Designing a nanobody against a DUF3781 domain-containing protein

The target was a DUF3781 domain-containing protein from Loigolactobacillus backii.

Target sequence: MLTQVTELGHCKGSEIKEYLQKKLSHISSLNSLKHEITNSVCYTLLVYNRINKKLKKAFTNHQIEDLVKACINDADSILKKGKNYYVNCSNPGISLTINANNYRVITANNLC

Starting nanobody, numbered sequentially along the chain: QVQLQESGGGLVQAGGSLRLSCAAAGRAISRYAMGWFRQAPGKEREFVGTMRRFDGTTYYADSVKGRFIISRDNAKNTVYLQMNSLKPEDTAVYYCAAAAFSPDSAEWYAYWGQGTQVTVSS

Co-folded model of the target and the binder:
């Protein structure tokens, strides 16, 4: 009686579980970072005019703060590079730069 | 992603009240700023009011301020527009709309209902 067992069949369940666990861990980490940044962001007086200039808009300060919160909460990715978080949000197509130590919003740019 | 359906429009006498409903499906309304717009015949679509996504505060166009009230029921996934002290100039098709944040310009609202007619007779 000959039994054939493939290495893929033997490890198949554990490989799928490990992949799903890595994906869930990555999603949880992003959500935790979104919460951290959202609760801590702050604004200098001049950043409101800078954001309006960069985006070519005339938003009120309150609208800018809501836009920033929306971009953080809906972000596709948040990357820490050097002193900054770079928050990329495909809807509404905006990138934020936020100081990672003091959470000041530095700038916003349109994504193409 | 989110589908919106208005209801509750109709004919009402001047000075009367009417409550519009905007039922949402597909996504929770807590993920959006929820706005109301209206369009009278021969006019451009006009901002009525919005409820901000993150703190639930509201703001309104001057023409309806003090008469109209936006509220939400997250359990029913529904936003309401309570319209009081109605005037003939409030006659319009009323639209519910959703956006990531709460501007007073229609261009920022990505999802729209089909509209419900409100007619205010003198």
């Amino acid at each position: 009686m000959l039994t054939q067992v493939t290495e893929l069949g033997h490890c198949k369940g554990s490989e799928i579980k490990e992949y799903l666990q890595k994906k869930l861990s990555h999603i949880s980490s992003l959500n935790s970072l979104k919460h951290e940044i959202t609760n801590s962001v702050c604004y200098t007086l001049l950043v409101y005019n800078r954001i309006n200039k960069k985006l070519k808009k005339a938003f009120t300060n309150h609208q800018i703060e809501d836009l920033v919160k929306a971009c953080i909460n809906d972000a596709d990715s948040i990357l820490k590079k050097g002193k900054n978080y770079y928050v990329n949000c495909s809807n509404p197509g905006i990138s934020l730069t936020i100081n990672a130590n003091n959470y000041r919003v530095i700038t916003a740019n349109n994504l193409c | 992603q989110v589908q919106l359906q208005e209801s509750g429009g109709g004919l009402v006498q001047a000075g009367g009240s009417l409550r519009l409903s905007c039922a949402a499906a597909g996504r929770a309304i807590s993920r959006y700023a929820m706005g109301w717009f209206r369009q009278a015949p021969g006019k451009e679509r006009e901002f009525v009011g919005t409820m901000r996504r993150f703190d639930g505060t509201t703001y309104y166009a001057d023409s309806v301020k003090g008469r109209f009230i936006i509220s939400r029921d997250n359990a029913k996934n529904t936003v309401y527009l309570q319209m009081n002290s109605l005037k003939p100039e409030d006659t319009a098709v009323y639209y519910c709309a959703a956006a990531a944040f709460s501007p007073d310009s229609a261009e920022w609202y990505a999802y729209w209902g089909q509209g419900t007619q409100v007619t205010v007779s003198s």

All structures and outcomes here were computed, and none was measured in the laboratory.

The first trial changed the nanobody's Phe54 to Ser and Asp104 to Thr, and the pair was predicted to impair binding severely. Phe54, in CDR2, had rested against the target's Lys69, Ala70 and Asn73, while Asp104, in CDR3, only grazed the target's Gln63. The variant could not be placed reliably on the target. Losing the aromatic ring seemed the likelier cause, but this trial could not separate the two mutations.

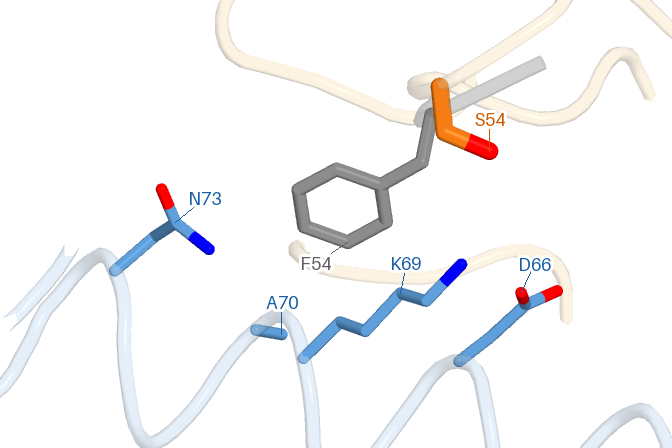
Phe54 to Ser, overlaid on the earlier pose near target Asp66, Lys69, Ala70 and Asn73, with the old side chain gray, the new one orange and target residues blue. The close-ups each come from a single predicted structure, whose polar contacts are dashed; a bond that most other predictions lack is treated as absent in the text.

Trial 2, Ser102 to Lys in CDR3, came out far behind in the prediction. The serine had made a hydrogen bond to the target's Asp66. A lysine might seem a natural partner for an aspartate, yet no dependable pose emerged, perhaps because the long side chain did not suit a spot where a short one already reached.

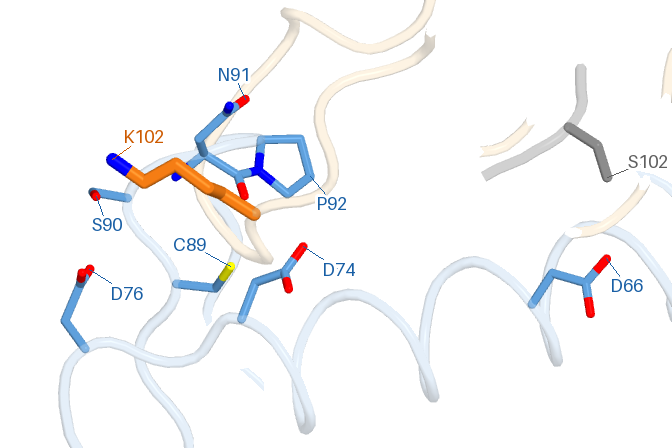
Ser102 to Lys, overlaid on the earlier pose, with target Asp66, Asp74, Asn91 and Pro92 among the residues drawn.

Trial 3 changed Ser102 to Pro, which was expected to hurt badly. Again the complex had no convincing arrangement. Proline has neither a hydroxyl nor a backbone NH to offer the target's Asp66, and its ring restricts the backbone, so it may have disturbed both the contact and the loop.

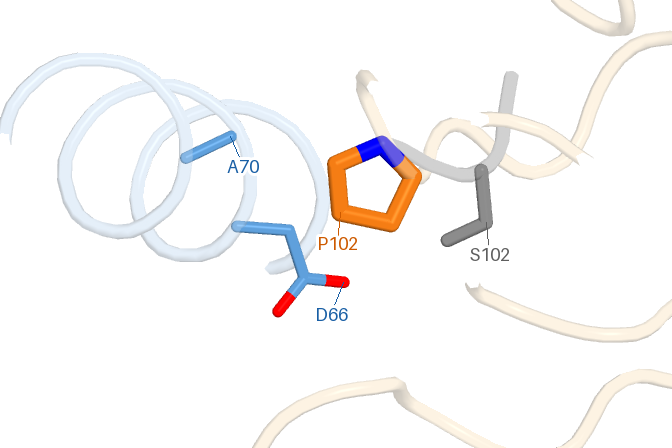
Ser102 to Pro, with target Asp66 and Ala70.

In trial 4, Arg52 to Ser in CDR2 was predicted to improve binding. The arginine had lain against the target's His62 and formed a salt bridge with Asp66; the serine made a hydrogen bond to Asp66 instead. The nanobody's Phe54 now also touched Asp66, and its Asp55 gained a hydrogen bond to His62, although this left the two negative aspartates close together. The smaller residue may have let CDR2 settle better against the target helix. This design became the current lead.

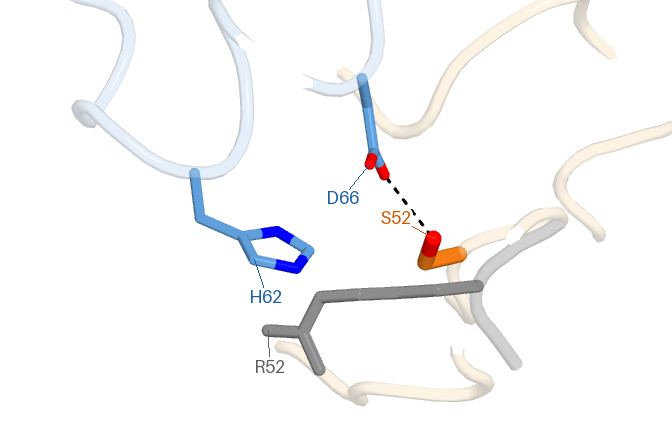
Arg52 to Ser, with target His62 and Asp66.

Trial 5 combined Phe54 to His with Asp55 to Leu and came out far behind the current lead in the prediction. The mutations replaced the phenyl ring lying on the target's Asp66, Lys69 and Ala70 with a more polar one, and removed the group that hydrogen-bonded to His62. Any relief of charge repulsion was evidently not enough. With no trustworthy pose, the blame could not be divided.

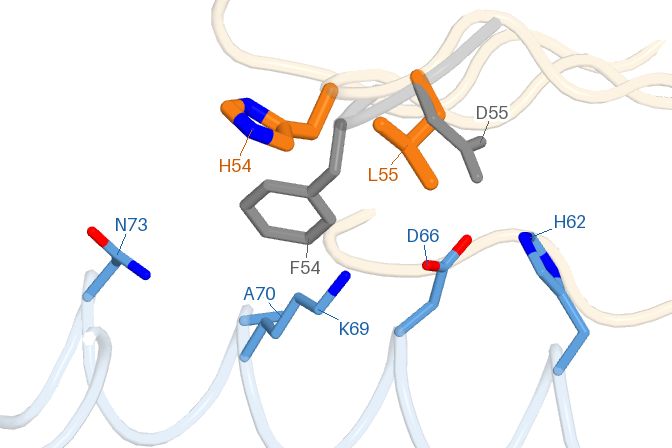
Phe54 to His and Asp55 to Leu, overlaid on the earlier pose near target His62, Asp66, Lys69, Ala70 and Asn73.

Trial 6 paired Phe54 to His with Ser102 to Thr, and this too was expected to hurt greatly. In the current lead, Ser102 hydrogen-bonded to the target's Asp66 and, through the backbone, to Gln63. Threonine keeps a hydroxyl but adds a methyl branch. Either that bulk or the polar ring at 54 could explain why the model found no reliable pose.

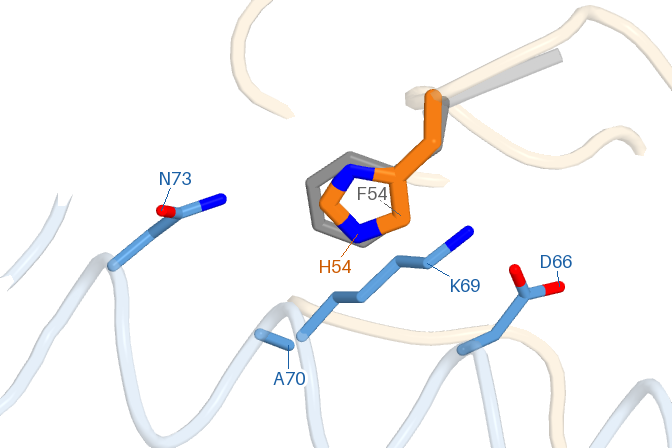
Phe54 to His, with target Asp66, Lys69, Ala70 and Asn73.

Asp55 to Gly, in trial 7, was predicted to impair binding. Glycine removed the negative charge near the target's Asp66, but it also gave up the hydrogen bond to His62 and made no lasting contact of its own. That bond, or the aspartate's influence on the shape of CDR2, apparently outweighed the repulsion in this design.

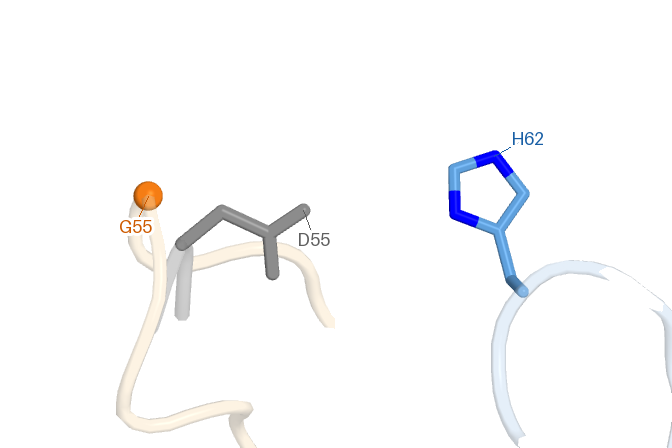
Asp55 to Gly, with target His62.

Trial 8 changed Phe101 to Leu in CDR3 and fell far behind in the prediction. The phenylalanine had packed against the target's Phe59, Asp66, Leu67 and Pro92. Leucine kept Leu67 and Pro92 and reached Ala70 and Cys71, but lost Phe59 and Asp66. A new hydrogen bond from the nanobody's Ser105 to the target's Lys57 did not compensate. Being hydrophobic was not sufficient here, which suggested that the broad, flat ring mattered.

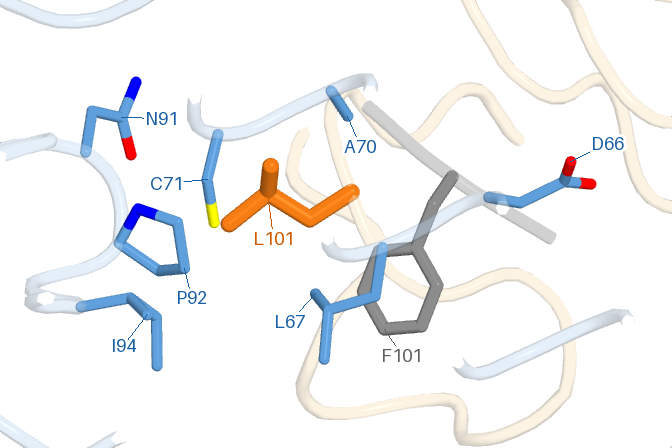
Phe101 to Leu, with target Asp66, Leu67, Ala70, Cys71 and Pro92 among the residues drawn.

In trial 9, Trp108 to Glu in CDR3 was expected to hurt. Tryptophan had covered the target's Lys57, Phe59 and Pro92. The glutamate formed a salt bridge with Lys57, but the nanobody's neighboring Glu107 lost its own bridge to that lysine. In effect, the design gave up nonpolar packing merely to move an existing charge pair.

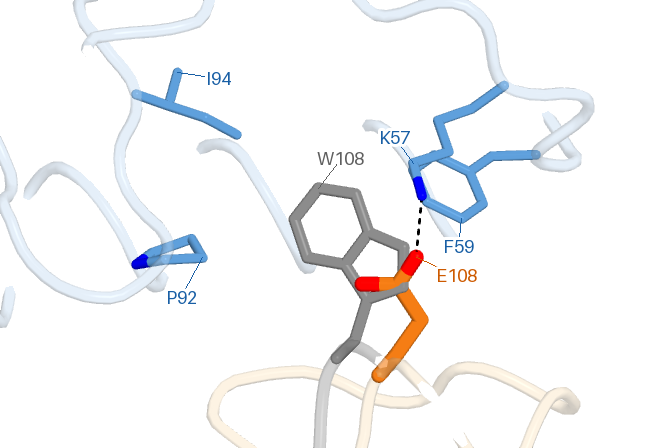
Trp108 to Glu, with target Lys57, Phe59, Pro92 and Ile94.

Trial 10 made Phe54 to Ser alone, and the mutation was predicted to impair binding sharply. Without the ring against the target's Asp66, Lys69 and Ala70, the nanobody had no well-defined position. Serine at 54 was therefore damaging by itself, presumably because it is too small and polar to cover that face of the helix.

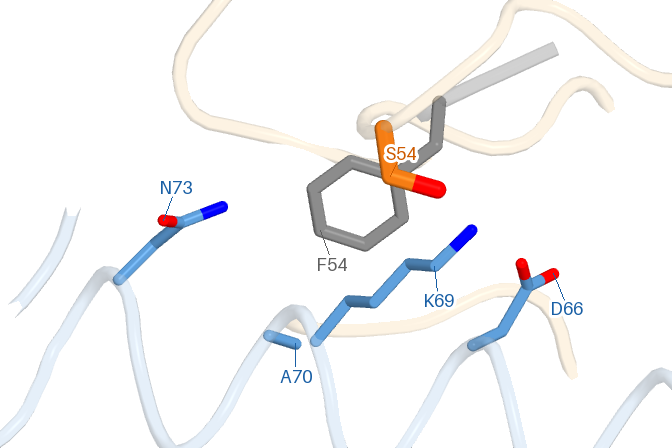
Phe54 to Ser, with target Asp66, Lys69, Ala70 and Asn73.

Trial 11 brought two CDR3 mutations, Ala100 to Phe and Pro103 to Thr, which together came out ahead in the prediction. The alanine had hardly reached the target, whereas Phe100 nestled against its Leu67, Ala70, Cys71, Asp74, Cys89 and Pro92. Thr103, like the proline, only brushed the target's Phe59 and Gln63. Elsewhere, the nanobody's Phe54 traded Asp66 for Asn73, Phe101 reached Gln63, and Ser102 gained a backbone hydrogen bond to Asp66, while Asp55 lost its bond to His62 and Trp108 its packing on Lys57.

Filling a largely nonpolar hollow with Phe100 was the most plausible explanation, although neither mutation was tested alone. Both were carried forward in the current lead.

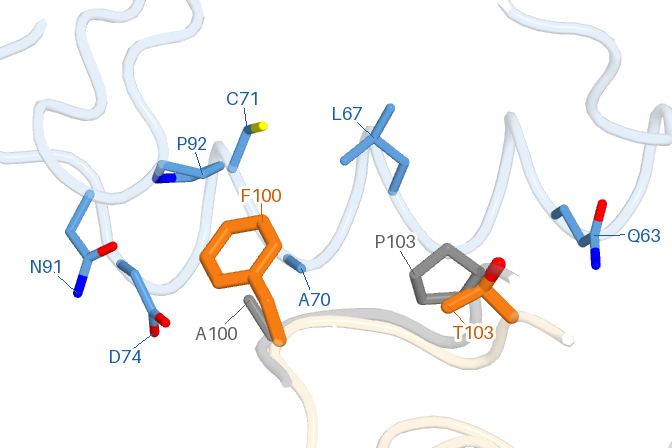
Ala100 to Phe and Pro103 to Thr, with target Gln63, Leu67, Ala70, Cys71, Asp74, Asn91 and Pro92.

Trial 12, Ala110 to Lys in CDR3, left predicted binding about the same. Neither side chain made sustained contact with the target, so the added charge had no evident partner. The current lead kept its alanine.

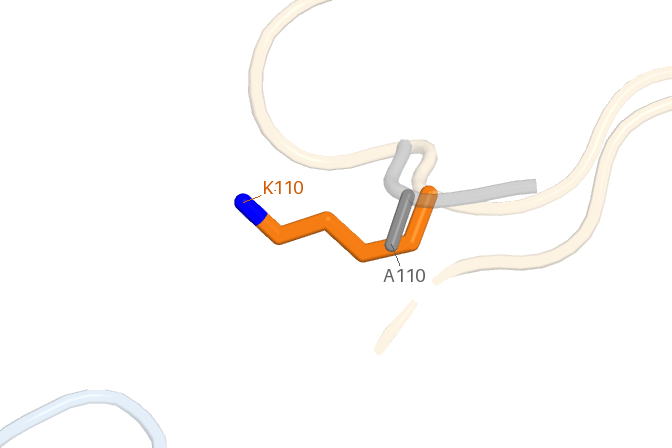
Ala110 to Lys, with no target residue near enough to be drawn.

Trial 13 changed Ser102 to Arg and was expected to hurt considerably. Arginine did form a salt bridge with the target's Asp66, in place of the serine's hydrogen bonds. However, the nanobody's Ser52 lost its bond to Asp66, Arg53 came off Ala70, and Asp55 moved away from Asp66. The large side chain seemed to displace CDR2. Taken with the lysine and proline results, this suggested a position with little tolerance for extra bulk or a constrained backbone.

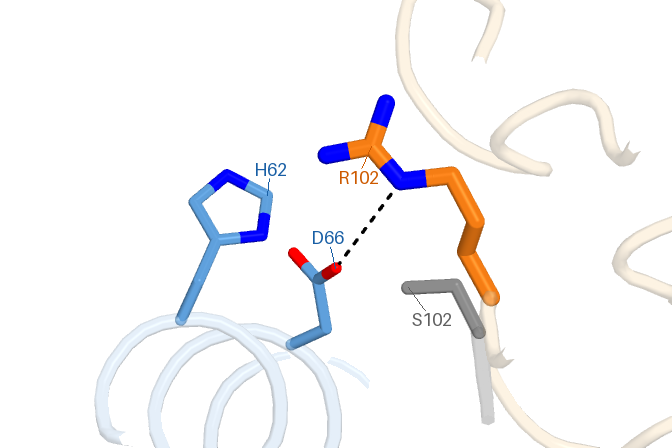
Ser102 to Arg, with target His62 and Asp66.

With Phe54 to Asp, trial 14 came out far behind in the prediction. The ring had been lying on the target's Lys69, Ala70 and Asn73, and although an aspartate could in principle pair with the lysine, no credible pose was found. As with serine, the likely problem was the loss of a broad nonpolar surface.

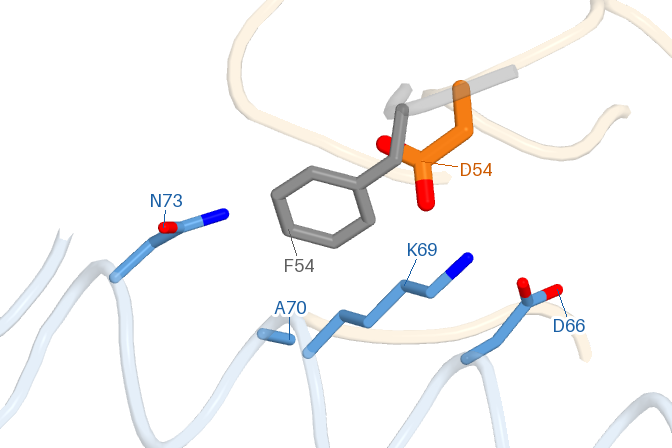
Phe54 to Asp, with target Asp66, Lys69, Ala70 and Asn73.

Trial 15 joined Ser52 to Ala with Phe101 to Lys, a combination predicted to impair binding heavily. Alanine removed the hydroxyl that bonded to the target's Asp66, and lysine put a charge where a ring had met Phe59, Gln63, Asp66 and Leu67. The pose became uncertain. The earlier leucine result made position 101 the stronger suspect, but the cost of alanine at 52 remained unknown.

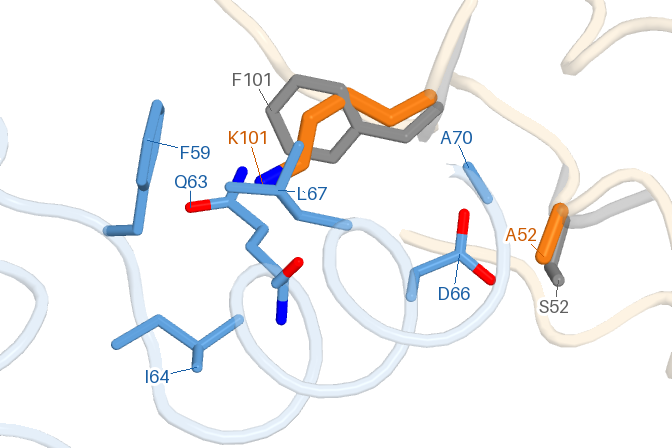
Ser52 to Ala and Phe101 to Lys, overlaid on the earlier pose near target Phe59, Gln63, Asp66, Leu67 and Ala70.

In trial 16, the nanobody's Tyr59 to Pro, in CDR2, was expected to help. The tyrosine had hydrogen-bonded to the target's Gln63 in the starting design but by now only skimmed it, and proline made no persistent contact. The nanobody's Thr57 went from packing against the target's His62 to hydrogen-bonding with it, while Ser102 exchanged its side-chain bond to Asp66 for packing and kept the backbone bond. These contacts did not clearly explain the gain, which may have been indirect. The mutation was kept.

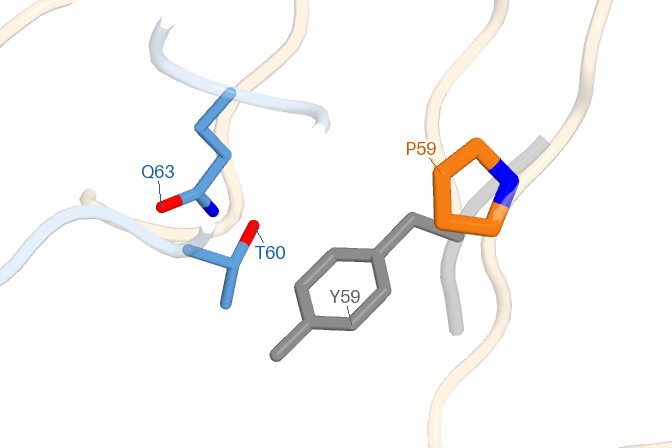
Tyr59 to Pro, with target Thr60 and Gln63.

That design was the best overall and came out far ahead of the start in the prediction, with a confidently modelled interface. It carried Arg52 to Ser, Tyr59 to Pro, Ala100 to Phe and Pro103 to Thr.

Final sequence: QVQLQESGGGLVQAGGSLRLSCAAAGRAISRYAMGWFRQAPGKEREFVGTMSRFDGTTPYADSVKGRFIISRDNAKNTVYLQMNSLKPEDTAVYYCAAAFFSTDSAEWYAYWGQGTQVTVSS

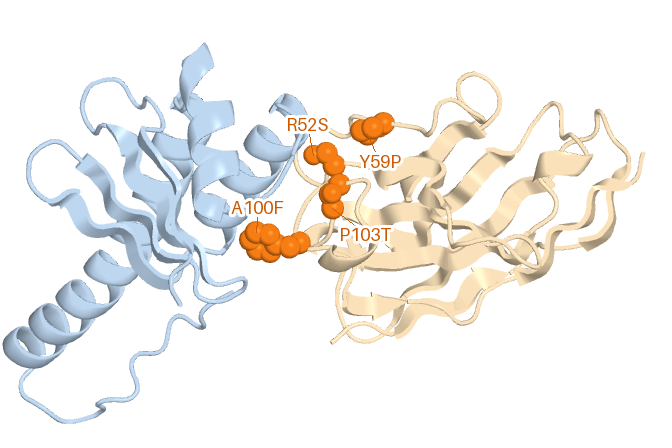
The final complex, with the target pale blue, the nanobody pale orange and the side chains that differ from the start as orange spheres.

For this target, the predictions favored aromatic side chains on and beside the helix spanning His62 to Asp74. The nanobody's Phe54 covered Lys69, Ala70 and Asn73, Phe101 lay on Phe59 and Leu67, and Trp108 met Phe59 and Pro92. Phe100, introduced together with Thr103, filled the space by Leu67, Cys71 and Cys89.

Around the target's Asp66, they favored small polar residues, with serine at both 52 and 102. Other polar contacts completed the modelled interface, from the nanobody's Arg53 to Asp74, Glu107 to Lys57, Thr57 to His62 and Asp104 to Gln63, though none was tested in isolation. Proline was preferred to tyrosine at binder position 59.

The changes to avoid were smaller or charged replacements for the rings at 54, 101 and 108, glycine at 55, and long basic residues or proline at 102. A salt bridge was not worth having in these predictions when it came at the expense of packing or a close fit.